# Reshaping a minibinder against a bacterial anti-sigma factor antagonist

The target was a bacterial anti-sigma factor antagonist.

Target sequence: MELNTNLENDVLIIEIIGHLDTVTAPVYEKKMLELMADNQLFAADCSQLDYVSSSGLRVLLMTLKTITNKGGKFILYGLQEPVLEVFKICRFDNLFSIVADKEAALQQIND

Starting minibinder: PNDEEVEELQDEVSEVVERKLEAARNGGNREEVYEEILEELFGILIRVLDIDDGLLEFVLEIRLDIAEELKEIRRREKQ

Every structure and binding outcome described here was computed, and none was measured.

The first step, Glu61Ile/Leu70Tyr in the binder's third helix, brought a large predicted loss. Glu61 had only grazed the target's Ser54, and Leu70 the target's Ile89. The variant could not be placed reliably on the target, leaving the cause unclear. The starting design remained the parent, the best design so far and the basis for the next step.

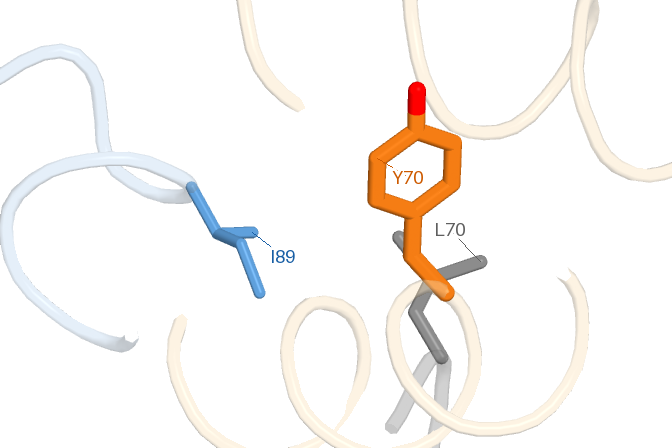
Leu70Tyr is shown with the old side chain in gray, the new one in orange and the target's Ile89 in blue. Dashes in these pictures mark polar contacts in a single prediction; some don't hold up in repeat predictions, and the text doesn't count them.

Leu38Trp, in the second helix, was predicted to bind worse and was dropped. Leucine had rested against the target's Ile89. The much larger tryptophan may not have fitted there, though no dependable model of the complex emerged to show this.

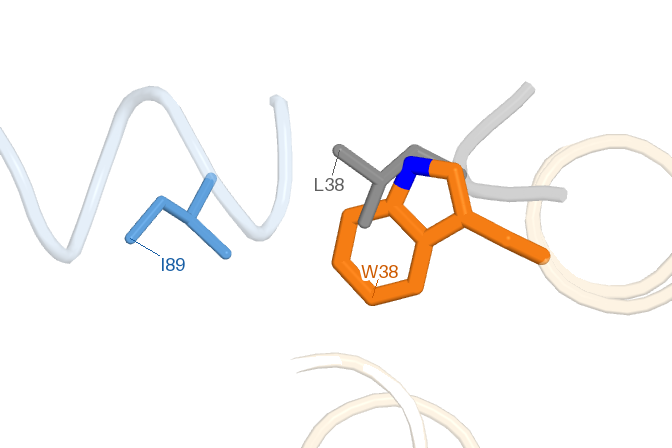
Leu38Trp is shown beside target Ile89.

Leu60Asp/Leu64His, in the third helix, sharply decreased predicted affinity and was discarded. Leu60 had nestled among the target's Ser54, Leu57, Arg58, Leu61 and Phe92, while Leu64 met its Ser53, Ser54 and Leu57. The variant's binding position was uncertain. Burying charged or polar groups in this largely oily patch was probably costly, but the two replacements were not tested separately.

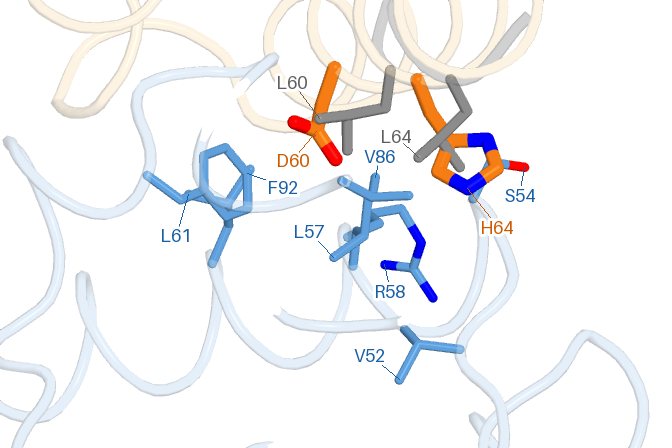
Leu60Asp/Leu64His is shown with target Ser54, Leu57, Arg58, Leu61 and Phe92.

Phe42Tyr, in the second helix, gave a predicted gain and became the parent. Both rings lay against the target's Arg91, Asn94 and Leu95. Elsewhere, binder Leu49 picked up target Leu61, and binder Asp50 stopped packing against target Lys65. The added hydroxyl may have suited these partly polar surroundings, although no new hydrogen bond appeared to explain the gain.

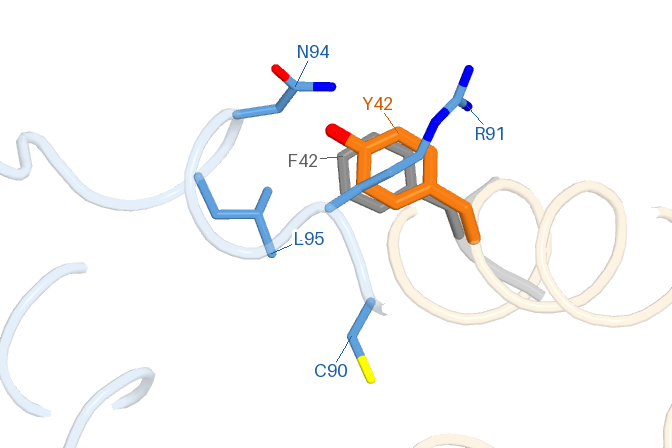
Phe42Tyr is shown with target Cys90, Arg91, Asn94 and Leu95.

Leu38Ile/Glu61Met was expected to hurt, so the parent stayed. Where Leu38 had packed against the target's Ile89, isoleucine only brushed that residue and Cys90. Methionine, like the glutamate before it, hardly reached target Ser54. The looser fit at binder position 38 seemed the likelier cause, as isoleucine branches closer to the backbone.

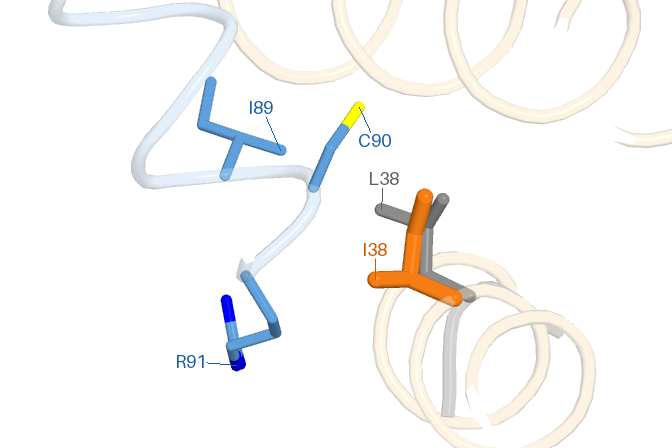
Leu38Ile is shown with target Ile89, Cys90 and Arg91.

With Ile46Leu/Asp53Glu, predicted affinity increased, and both replacements were carried forward. Binder position 46, in the second helix, stayed at the fringe of target Leu95. In the third helix, Asp53 had scarcely reached the target's Arg58 and Met62, whereas glutamate, one carbon longer, formed a salt bridge with the first and packed against the second. That reach plausibly outweighed a closer approach to the target's negative Glu29, though a contribution from Leu46 could not be excluded.

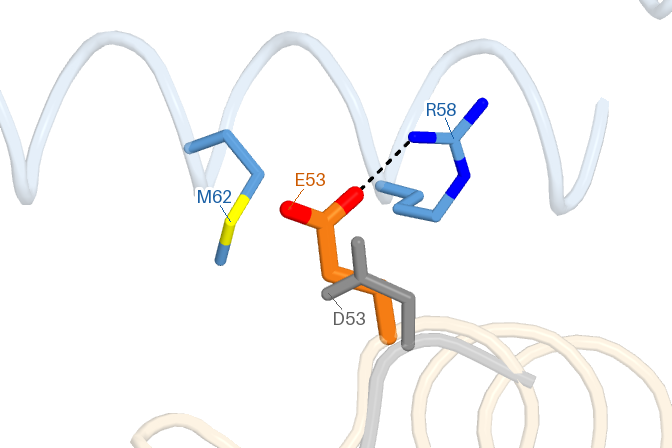
Asp53Glu is shown with target Arg58 and Met62.

Leu56Phe/Glu57Asp, in the third helix, was predicted to bind far worse and was rejected. Phenylalanine kept leucine's contact with target Arg58 and added Phe92. Glu57 had lain along the target's Ser54, Ser55 and Arg58, with a hydrogen bond to Ser55 and a salt bridge to Arg58; the shorter aspartate made only a hydrogen bond to Ser54. The binder also shifted, and its Leu60 left target Leu57. Lost reach, added bulk or both could have been responsible.

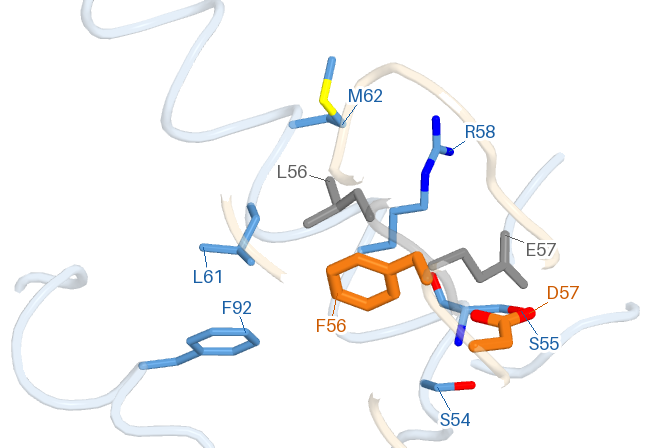
Leu56Phe/Glu57Asp is shown with target Ser54, Ser55, Arg58 and Phe92.

Glu39Lys, in the second helix, produced a predicted loss and was not kept. Glutamate had formed a salt bridge with the target's Arg91, which lysine only skimmed. Binder Leu49 and Glu53 also lost their packing against target Leu61 and Met62, respectively, so the charge reversal may not have been the whole explanation.

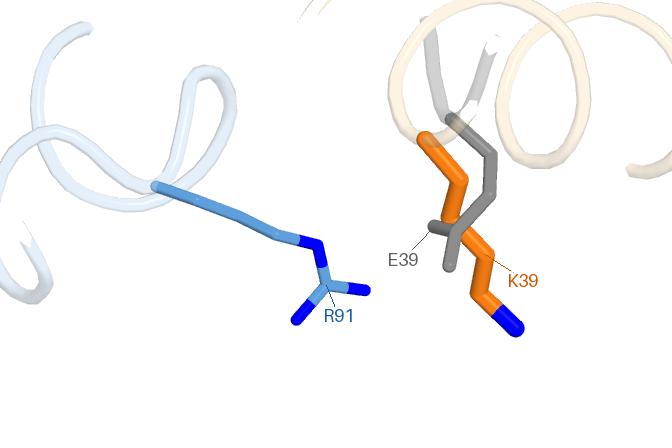
Glu39Lys is shown beside target Arg91.

The next step, Glu39Ala/Lys71Gln, decreased predicted affinity and left the parent in place. Alanine gave up the salt bridge to target Arg91. In the third helix, glutamine preserved lysine's packing against the target's Glu85 and Ile89 and added a hydrogen bond to Glu85. That bond apparently did not offset the other changes, which included binder Leu49 parting from target Leu61.

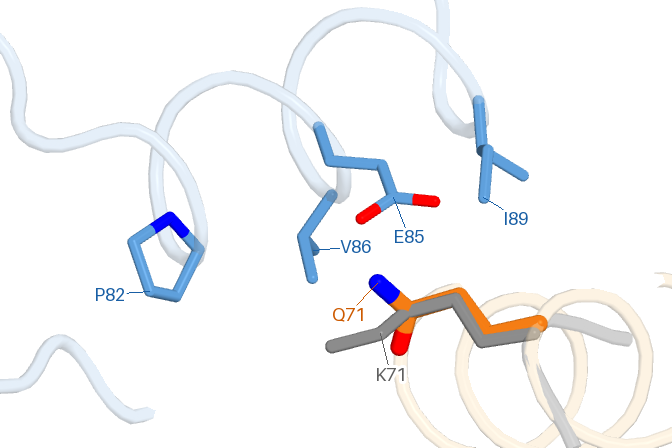
Lys71Gln is shown with target Pro82, Glu85, Val86 and Ile89.

Tyr42Leu caused a large predicted loss, and tyrosine was retained. The ring had spanned the target's Arg91 and Leu95, but leucine reached only Leu95, while other contacts came and went across the interface. Since phenylalanine had also touched Arg91, a broad aromatic face against that arginine was probably what leucine lacked.

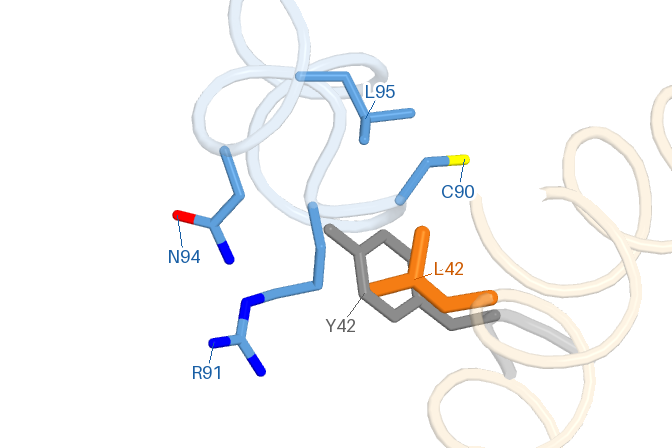
Tyr42Leu is shown with target Cys90, Arg91, Asn94 and Leu95.

Gly43Glu/Arg63Met was expected to help and became the new parent. In the third helix, Arg63 had touched the target's Cys90 and hydrogen-bonded to its backbone. Methionine gave up that bond but packed against both Cys90 and Phe92, a good chemical match for a flexible, nonpolar side chain. Binder position 43 had no lasting target contact either way, yet replacing glycine may have steadied the second helix. Either replacement could have supplied the gain.

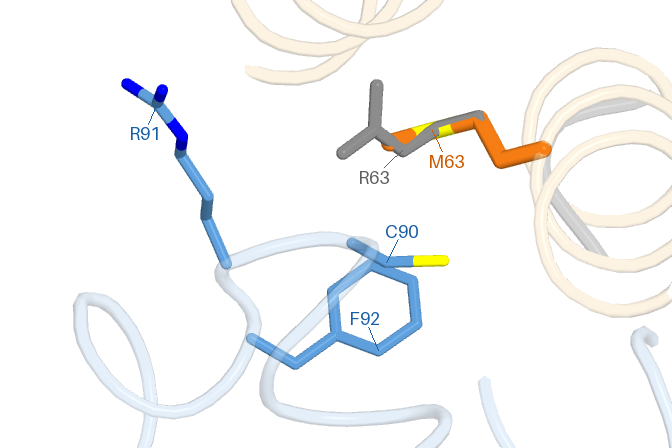
Arg63Met is shown with target Cys90, Arg91 and Phe92.

Leu38His/Glu39Tyr was predicted to bind worse and was set aside. Histidine kept leucine's contact with target Ile89, hydrogen-bonded to its backbone and also met Cys90. Tyrosine still lay against target Arg91 but could not form glutamate's salt bridge. The missing bridge, or a polar ring beside an oily residue, may have cost more than the new contacts returned.

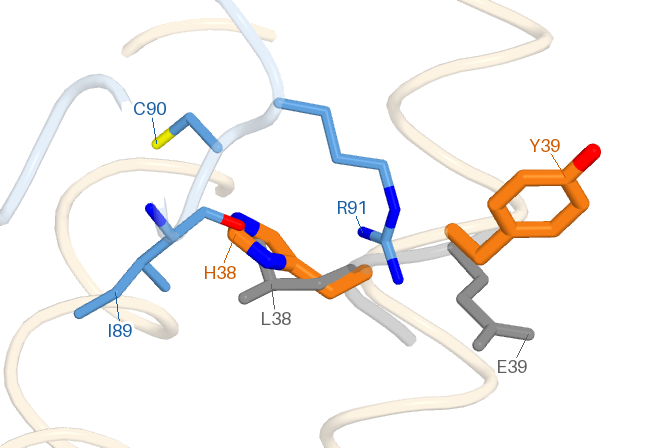
Leu38His/Glu39Tyr is shown with target Ile89, Cys90 and Arg91.

Ala67Val, in the third helix, left predicted affinity about the same and was not adopted. Both side chains sat against the target's Ile89. Binder Leu45, Leu46 and Glu61 gained contacts with target Leu61, Leu95 and Ser54, respectively, without any evident benefit.

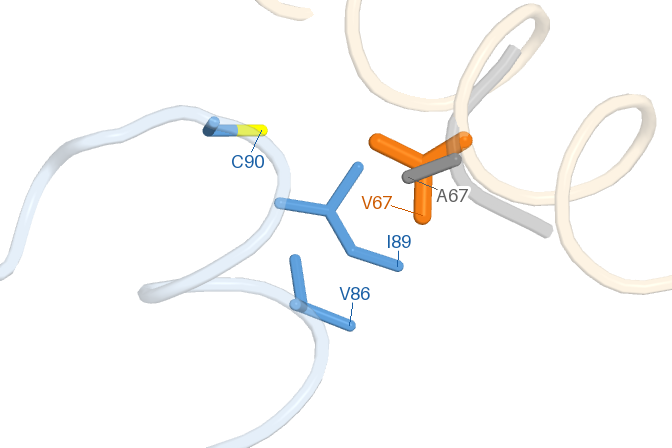
Ala67Val is shown with target Val86, Ile89 and Cys90.

Glu39Arg/Glu68Ser was predicted to be roughly neutral, and the parent stood. Arginine replaced the salt bridge to target Arg91 with two neighboring positive charges, while serine, in the third helix, lost a faint contact with target Val86. A new salt bridge between binder Lys71 and target Glu85 may have compensated. In this combination, at least, the bridge to Arg91 appeared dispensable.

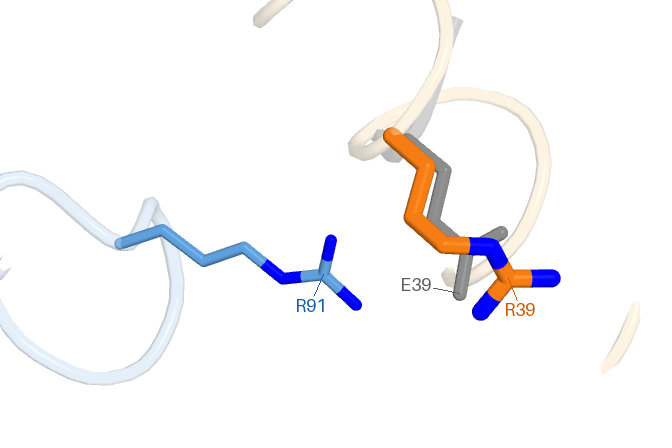
Glu39Arg is shown beside target Arg91.

Leu64Tyr led to a predicted loss and was dropped. Tyrosine stayed against the target's Ser53 and Ser54, reached Val86, and hydrogen-bonded to Tyr51 and the backbone of Val52. However, it lost leucine's contact with target Leu57, and binder Glu53 came away from target Arg58 and Met62. The larger ring seemed to make its new bonds at the expense of the existing fit.

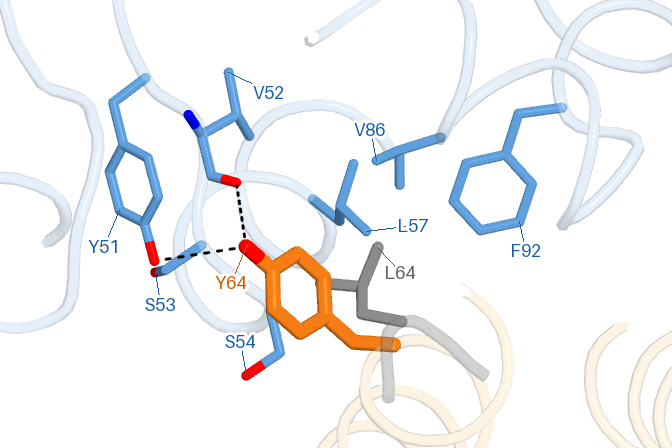
Leu64Tyr is shown with target Tyr51, Val52, Ser53, Ser54, Leu57 and Val86.

Glu57Tyr was expected to hurt, and glutamate was kept. The ring still touched the target's Ser55 and Arg58, but without the hydrogen bond or salt bridge. The earlier aspartate variant had lost the same two bonds, suggesting that this position benefited from both glutamate's charge and its length.

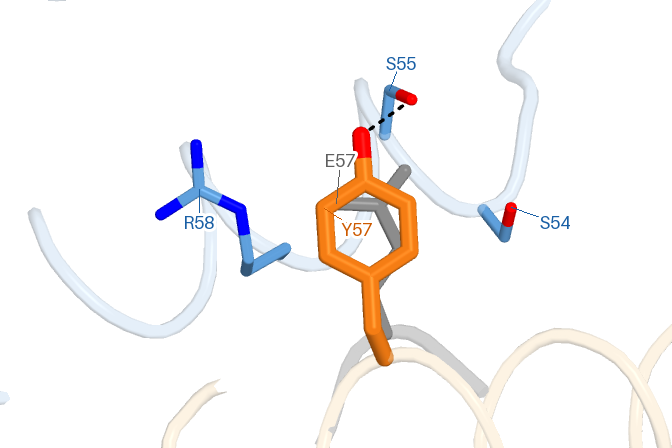
Glu57Tyr is shown with target Ser54, Ser55 and Arg58.

Asp50Gln, in the loop between the second and third helices, made little difference to predicted affinity and was not carried forward. Aspartate had formed a salt bridge with the target's Lys65, which glutamine merely grazed. That bridge probably contributed little, as is common when water competes for both charges.

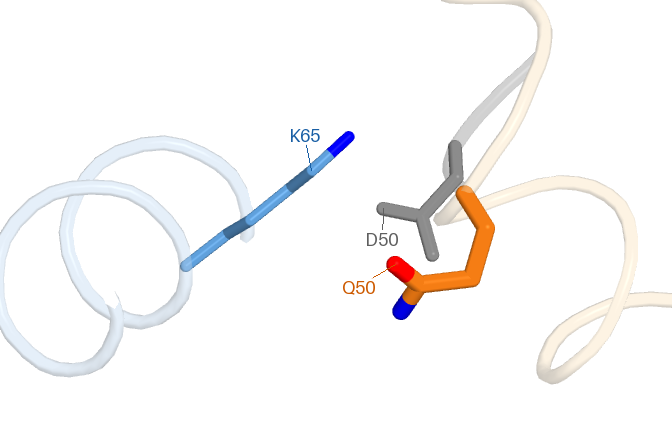
Asp50Gln is shown beside target Lys65.

The best design overall carried Phe42Tyr/Gly43Glu/Ile46Leu/Asp53Glu/Arg63Met. It was predicted to bind far better than the starting minibinder, and its interface was modelled with confidence.

Final sequence: PNDEEVEELQDEVSEVVERKLEAARNGGNREEVYEEILEELYEILLRVLDIDEGLLEFVLEIMLDIAEELKEIRRREKQ

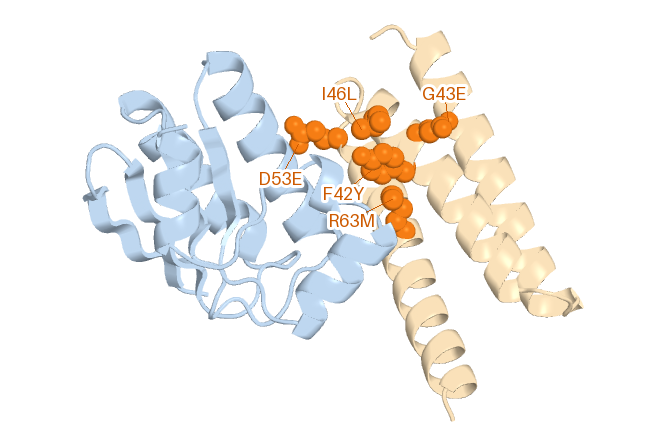
The whole final complex is shown with the target in pale blue, the binder in pale orange and the side chains that differ from the start as orange spheres.

Against this target, the predictions favored a nonpolar core on the binder's third helix. Leu60 and Leu64 together covered the patch around the target's Leu57, Leu61 and Phe92, and Met63, which arrived with Glu43, met the target's Cys90 and Phe92. Binder Leu38, Ala67 and Lys71 surrounded target Ile89. Valine was tolerated at position 67, but every variant that replaced Leu38 was predicted to bind worse. Binder position 42 favored an aromatic ring, preferably tyrosine, across the target's Arg91 and Leu95.

Around that core, the predictions favored glutamates at binder positions 53 and 57, long enough to reach target Arg58. Binder Glu39 was generally worth keeping opposite target Arg91, though one paired replacement did about as well, while the loop's salt bridge to target Lys65 appeared optional. The changes to avoid were polar replacements for the central leucine pair, large rings at positions 38, 57 or 64, and loss of the ring at position 42. An extra hydrogen bond did not bring a predicted gain when established contacts were lost along with it.